Binder design against a Phycisphaerales RidA family protein

This site on a RidA family protein from Phycisphaerales mixes two kinds of chemistry. Nonpolar and aromatic side chains lie among acidic and basic ones, across helices and loops, so a binder must cover greasy surface while accommodating the charges beside it. Structures and outcomes here are all predictions, and none of these binders has been made or tested.

Target: MPHQRQRVLTGTTWEERNGYARAVRVGPFVYVSGTIAADEAGNIHAPESTFLQTMYALDKIEGALEKLGATKRDVVRTRIFVKHIRNQDDAGRAHLEFFGDLMPCCTMLEVSALASPMALVEIEVDAVIAAELPGG

Starting design: DEVRELLDEYEEAKQEAKEAMASARAQRTLASLQEARREYDRVAREGGESPRGRRSMRFLLRLMRMLIRRLRRLLRRQ

Structure prediction before any mutation:
């Protein structure tokens, strides 16, 4: 049987030009692409705040998860890419505020550049909708 | 009116946290809430009428609502 694959597209020209989706679901598995704090016009929210940009990116990720029938409760892994390691505590604070007691796995790394010059952070997530696994 | 109600809730939650001599976790959440409020005020002052400003303010209001709920939950646990 053909594999069912659901996609979320947010209408950015980059998704079309570079051939990627905001998020993809196959069965119980959901993957959200690297997400920065850009609005629909490409403007970066709060250019000087890693905390606020992380919260913005996580809010966008949550929207993508919800379009695929998942929630933040289903997130099992986050990967956080910060422009400057000195800002890791601000990204971590946002991660704590957003996930609370859910405690997904987390990797945090400094990178030399992100695709947008004003972006201070990029985040990708993996999720598993446990209710749709065999045995629940 | 929804904005006014939220900003009233912001002031109430801030005062509750200060009076409760809040835990370190609640103090960090209060600081996060105050950071979101400062950015909201800045955007409103510097360009709140533009589409970009309105999108930012809408996000910041949603963020503040989430942080208020978290702060109050933390205060109830101490």
């Amino acid at each position: 049987m053909p594999h069912q694959r659901q996609r979320v597209l947010t209408g950015t020209t980059w998704e079309e030009r570079n051939g990627y989706a905001r998020a993809v679901r196959v069965g119980p598995f959901v993957y959200v692409s690297g997400t920065i704090a850009a609005d629909e016009a490409g403007n970066i929210h709060a250019p000087e705040s890693t905390f606020l940009q992380t919260m913005y990116a996580l809010d966008k990720i949550e929207g993508a998860l919800e379009k695929l029938g998942a929630t933040k409760r289903d997130v099992v892994r986050t990967r956080i890419f910060v422009k400057h390691i000195r800002n890791q505590d601000d990204a971590g604070r946002a991660h704590l505020e957003f996930f609370g007691d859910l405690m997904p796995c987390c990797t945090m790394l400094e990178v030399s550049a992100l695709a947008s010059p004003m972006a201070l952070v990029e985040i990708e997530v993996d999720a598993v909708i446990a209710a749709e696994l065999p045995g629940g | 009116d929804e904005v006014r109600e939220l900003l009233d809730e912001y002031e109430e939650a801030k005062q509750e946290a200060k009076e409760a001599m809040a835990s370190a976790r609640a103090q960090r959440t209060l600081a996060s809430l105050q950071e979101a409020r400062r950015e909201y005020d800045r955007v409103a002052r510097e360009g709140g009428e533009s589409p970009r400003g309105r999108r930012s303010m809408r996000f910041l209001l949603r963020l503040m609502r989430m942080l208020i709920r978290r702060l109050r939950r933390l205060l109830r646990r101490q």

The 78-residue minibinder starts with its second helix against target F51, L52, R93 and E97, and its third running from target D39 and H45 past M55 to E97. Each step mutates the parent, the best design so far. Mutations always refer to the binder.

Step 1. L63Y makes the design far less likely to bind, by the model. Binder L63 rests against target M55, whereas the tyrosine variant has no reliable placement on the target. A large ring with a hydroxyl may not fit here, though there are no new contacts to confirm that. Leucine stays.

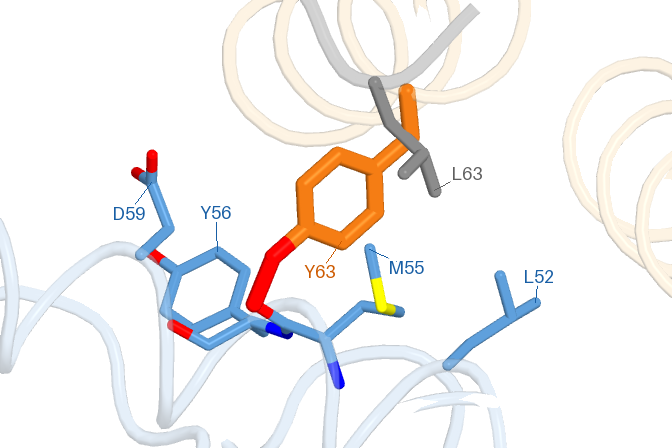
L63Y near target L52, M55, Y56 and D59, with the old side chain gray, the new one orange and target residues blue. These views use one predicted model apiece and draw its polar contacts as dashes; only those that persist from model to model count as bonds in the text.

Step 2. With R52S, the model rates binding as more likely. The arginine in the third helix lies against target N43; serine instead hydrogen-bonds to target D39, and binder R55 settles against that aspartate. A short hydroxyl side chain seems to suit this polar loop, even though some contacts with target E97 are lost. R52S enters the parent.

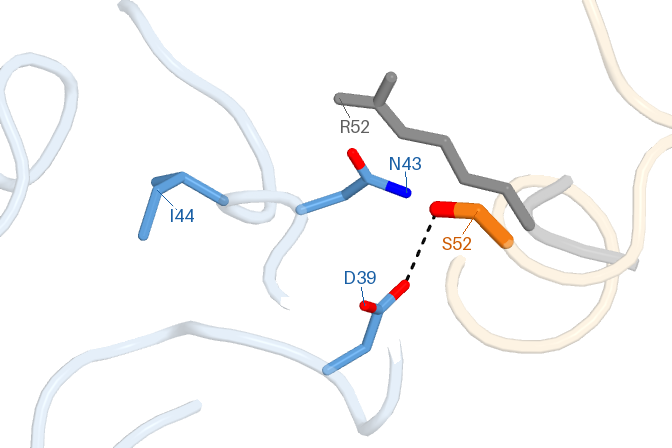
R52S beside target D39, N43 and I44.

Step 3. S32W lowers the modelled likelihood of binding. Binder S32 touches target F51 and hydrogen-bonds to target R93. Tryptophan touches both and reaches target D90, but loses the hydrogen bond. The binder shifts and its T29 lets go of target E97, suggesting that the ring needs more room than this spot offers. Serine is retained.

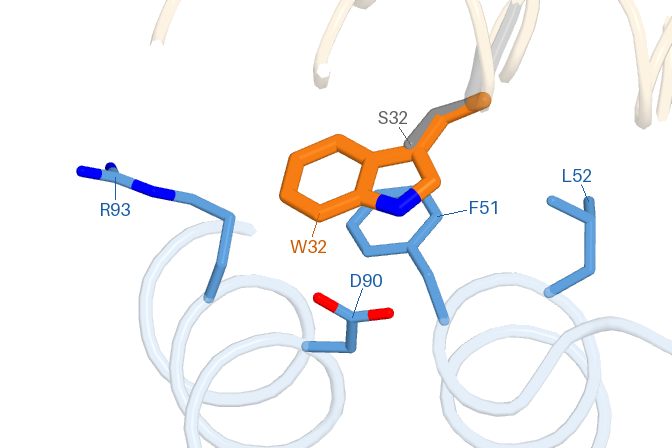
S32W with target F51, L52, D90 and R93, the old binder overlaid on the new pose.

Step 4. E35K+R62G leaves a design much less likely to bind in the model. Binder E35 forms a salt bridge with target R93, hydrogen-bonds to S49 and touches F51 and L52; lysine holds no lasting contact. Binder R62 pairs with target D59, while glycine, in a different pose, makes a backbone hydrogen bond to target H45. Losing both charge pairs plausibly explains the drop, but their shares are unknown. Neither mutation is kept.

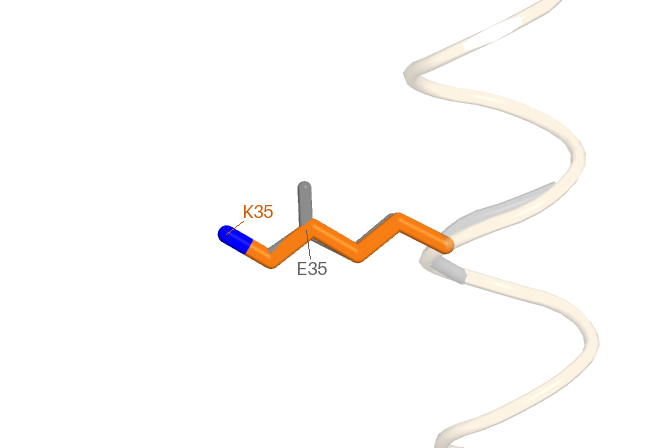
E35K, with the old binder overlaid on the new pose and no target residue near enough to draw.

Step 5. R28Q+R55D is more likely to bind, by the model. Binder R28 only grazes target R93, L96 and E97, while glutamine lies against R93, perhaps helped by having no positive charge. At binder position 55, a salt bridge with target D39 gives way to a hydrogen bond with target Y56, leaving two aspartates close together. That repulsion is evidently tolerable, and binder S32 regains its hydrogen bond to target E97. Both mutations carry forward, with the credit undivided.

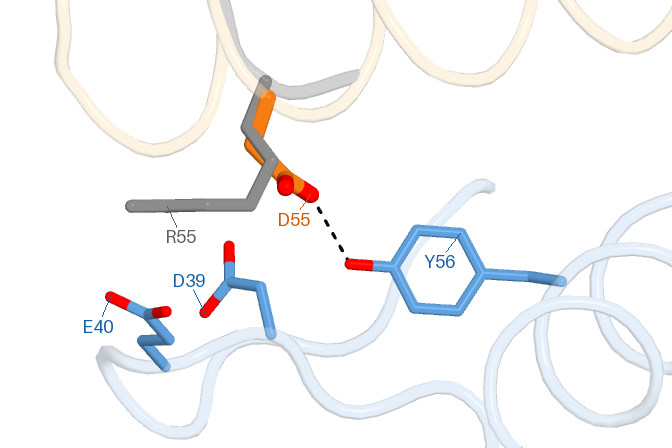
R55D among target D39, E40 and Y56.

Step 6. For R25P, the predicted chance of binding rises. The arginine touches target L96 and forms a salt bridge with E97; proline makes no lasting contact. Binder M66 gains target F98, while binder E35 and E39 each lose a contact. These changes do not explain the gain, particularly as proline usually strains a helix. R25P joins the parent.

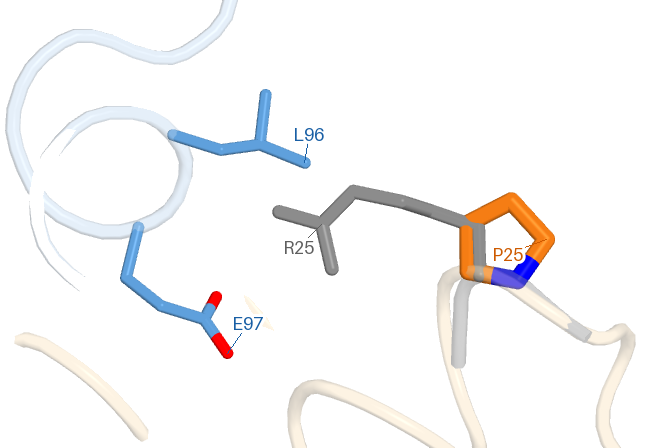
R25P near target L96 and E97.

Step 7. The model finds F59N+L67A far less likely to bind. Binder F59 spans target H45, M55, Y56 and D59. Asparagine hydrogen-bonds to the histidine and touches the tyrosine, but gives up the other two. Alanine scarcely reaches target E97, which binder L67 covers, and binder T29 also loses that glutamate. Reduced nonpolar coverage is a likely cause, at either position or both. The parent stands.

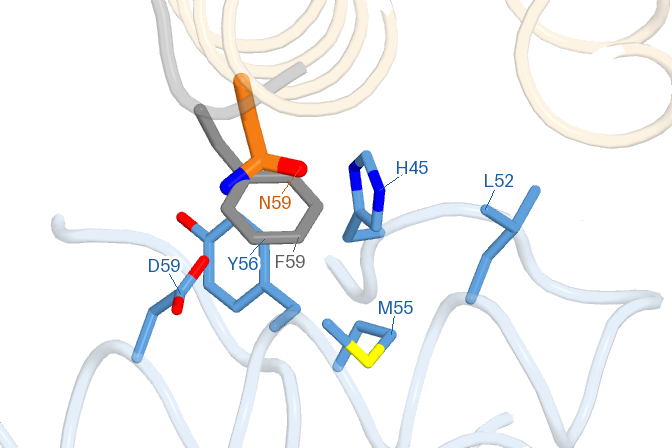
F59N with target H45, L52, M55, Y56 and D59.

Step 8. F59M+L67I also makes binding much less likely, by the model. Methionine keeps target Y56 and D59 but loses H45 and M55, and isoleucine contacts target M55 instead of E97. Binder D55 loses its hydrogen bond to target Y56. Both replacements are hydrophobic, so shape appears to matter at one or both positions. Neither is adopted.

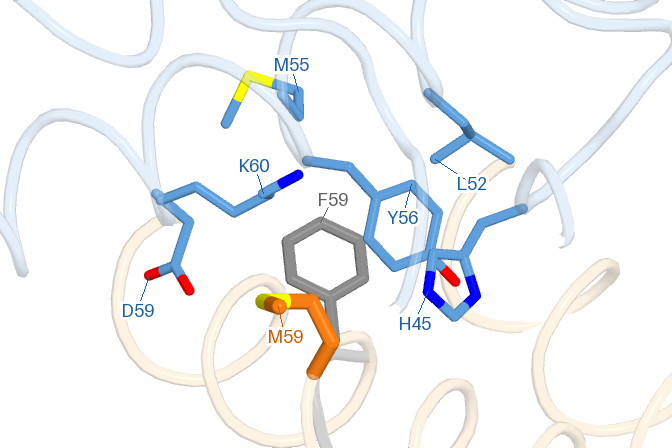
F59M with target H45, L52, M55, Y56, D59 and K60.

Step 9. Q28G+F59V is less likely to bind in the model. Glycine gives up the glutamine's contact with target R93 and only brushes E97. Valine, like methionine, retains target Y56 and D59 without H45 or M55. It may be too short to replace the ring, though glycine could also weaken the second helix. The pair is dropped.

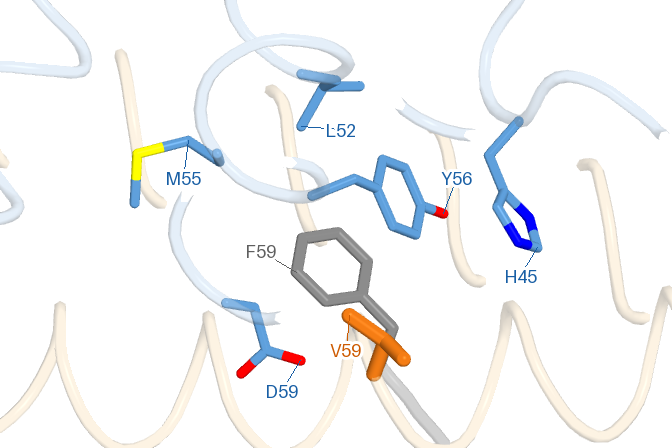
F59V with target H45, L52, M55, Y56 and D59.

Step 10. L67H reduces the computed likelihood of binding. Histidine hydrogen-bonds to target E97 where leucine simply lies against it, but binder T29 and S32 lose contacts with that residue. The new bond seems a poor trade for the arrangement that leucine supports, so leucine remains.

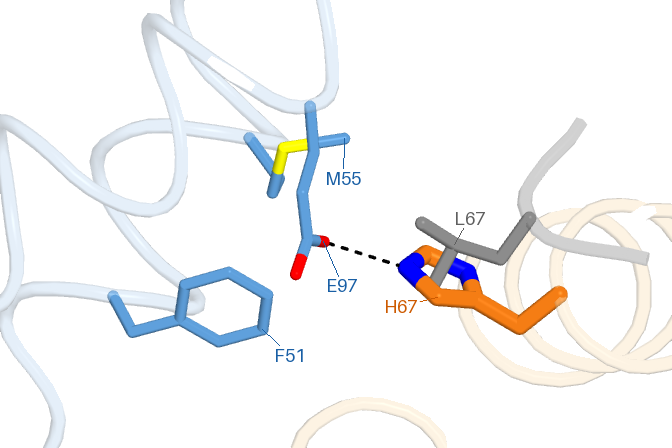
L67H near target F51, M55 and E97.

Step 11. With S56P+L63P, binding becomes less likely, by the model. Binder S56 hydrogen-bonds to target H45, which proline hardly reaches. The proline replacing L63 still touches target M55 and adds D59, but binder S52 loses its hydrogen bonds to target D39 and N43. Two prolines probably distort the third helix, and both are discarded.

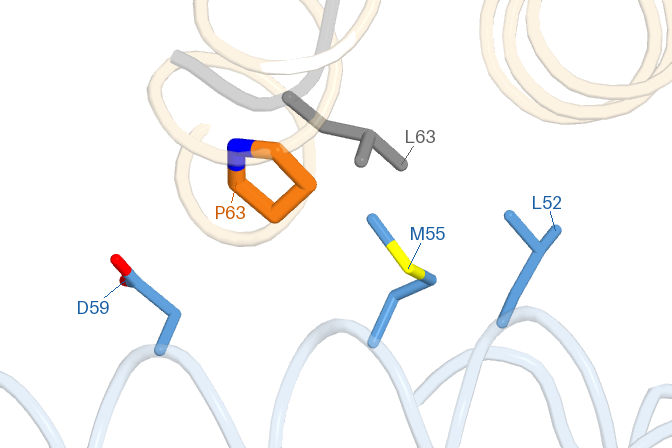
L63P beside target L52, M55 and D59.

Step 12. M66L+R70N is about as likely to bind as the parent, according to the model. Binder M66 contacts target M55, E97 and F98, which leucine only skims. Asparagine replaces the arginine's salt bridge to target E97 with hydrogen bonds to that residue, including its backbone. Either both positions are tolerant or the effects cancel. The parent is unchanged.

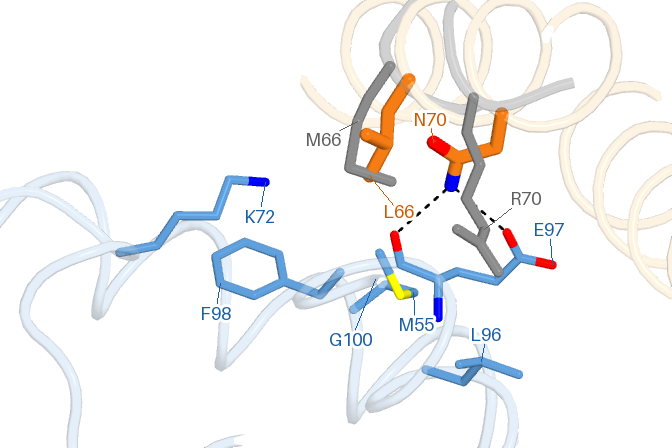
M66L+R70N with target M55, K72, L96, E97, F98 and G100.

Step 13. D55S+F59Y comes out less likely to bind in the model. Serine removes the like-charge pairing with target D39, but also the hydrogen bond to target Y56. Tyrosine keeps the phenylalanine's contacts with target H45, Y56 and D59, and hydrogen-bonds to the backbone of target M55 and Y56. Binder S32 loses target E97. The extra hydroxyl or the lost aspartate could be responsible, and neither mutation is retained.

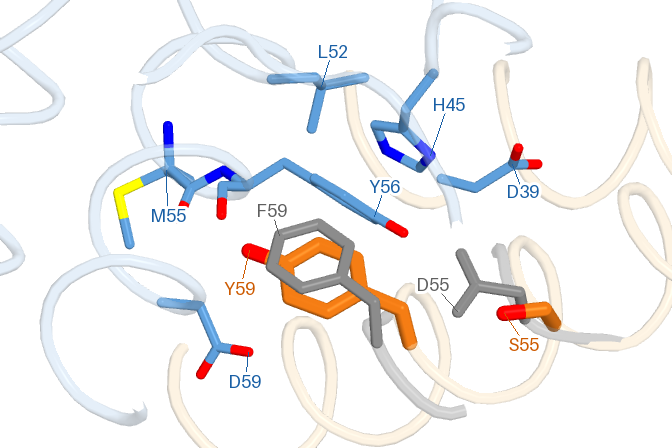
D55S+F59Y with target D39, H45, L52, M55, Y56 and D59.

Step 14. E9D+R76A makes binding more likely, by the model. Position 9 is in the binder's first helix and position 76 near the end of its third. Neither holds a target contact before or after, so contacts offer no explanation. Both mutations pass into the parent.

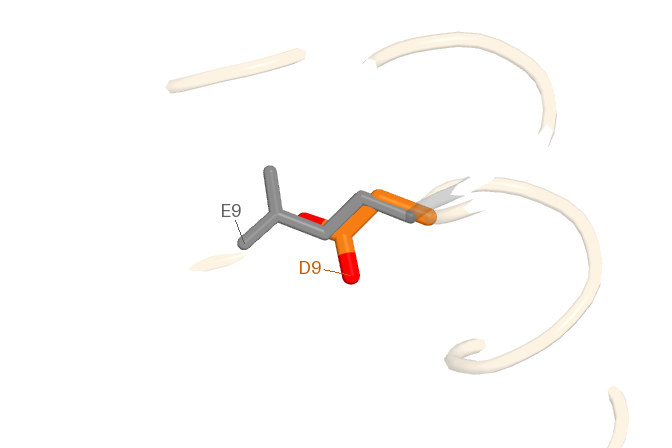
E9D, with no target residue near enough to draw.

Step 15. After T29Y, the model considers binding far less likely. Threonine both touches and hydrogen-bonds to target E97; tyrosine only touches it. Binder S32, M66 and L67 stop resting against that glutamate, and binder R70 comes close to the like-charged target K72. The ring probably crowds a spot where both binder helices converge. Threonine stays.

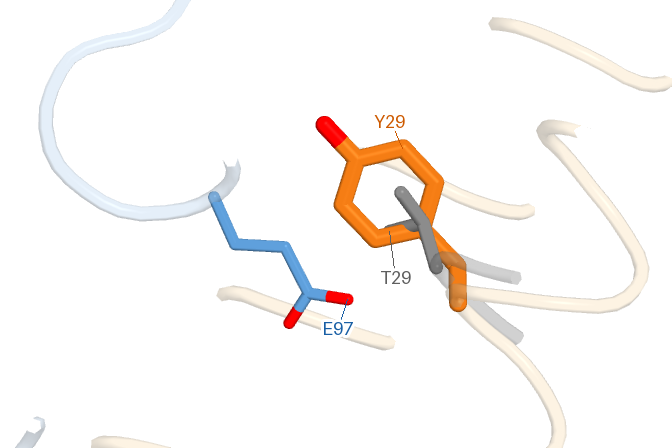
T29Y beside target E97.

Step 16. T29Q+M66K yields a design less likely to bind, by the model. Glutamine preserves the hydrogen bond to target E97 but not the threonine's snug contact. Lysine scarcely meets that glutamate despite its opposite charge, whereas methionine lies against it. Binder S32 loses its hold there too. Close fit around target E97 again seems important, though the two mutations cannot be separated. Neither is kept.

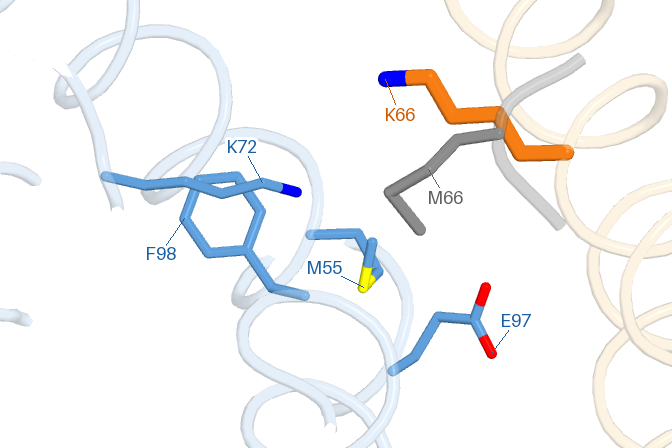
M66K near target M55, K72, E97 and F98.

The best design is the parent from step 14, carrying E9D+R25P+R28Q+R52S+R55D+R76A. It has a confidently predicted interface and is far more likely to bind than the start, by the model.

Final design: DEVRELLDDYEEAKQEAKEAMASAPAQQTLASLQEARREYDRVAREGGESPSGRDSMRFLLRLMRMLIRRLRRLLARQ

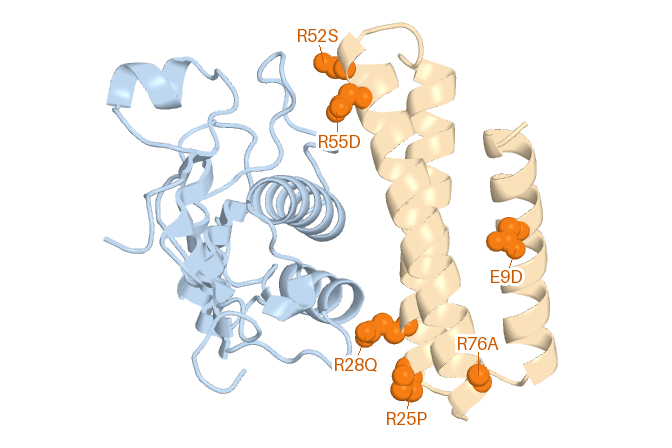
The final complex, with the target pale blue, the binder pale orange and side chains that differ from the start as orange spheres.

For this target, the predictions favor a close fit around its E97: small hydroxyl side chains at binder positions 29 and 32, and leucine at 67. Across the target's H45, M55, Y56 and D59, they favor phenylalanine at binder position 59 and leucine at 63. Every replacement for that phenylalanine fares worse, though always alongside a second mutation. Binder positions 66 and 70 appear to allow some variation.

At the polar edges, the favored design uses binder S52 for target D39 and N43, binder D55 for target Y56, binder S56 for target H45, and neutral binder Q28 beside target R93. It retains the salt bridges from binder E35 to target R93 and from binder R62 to target D59. Salt bridges are not all worth keeping, however, since those from binder R25 and R55 disappear in steps that improve predicted binding.

The predictions argue against large rings at binder positions 29, 32 and 63, against paired prolines within the third helix, and against gaining a hydrogen bond at the expense of the fit around target E97.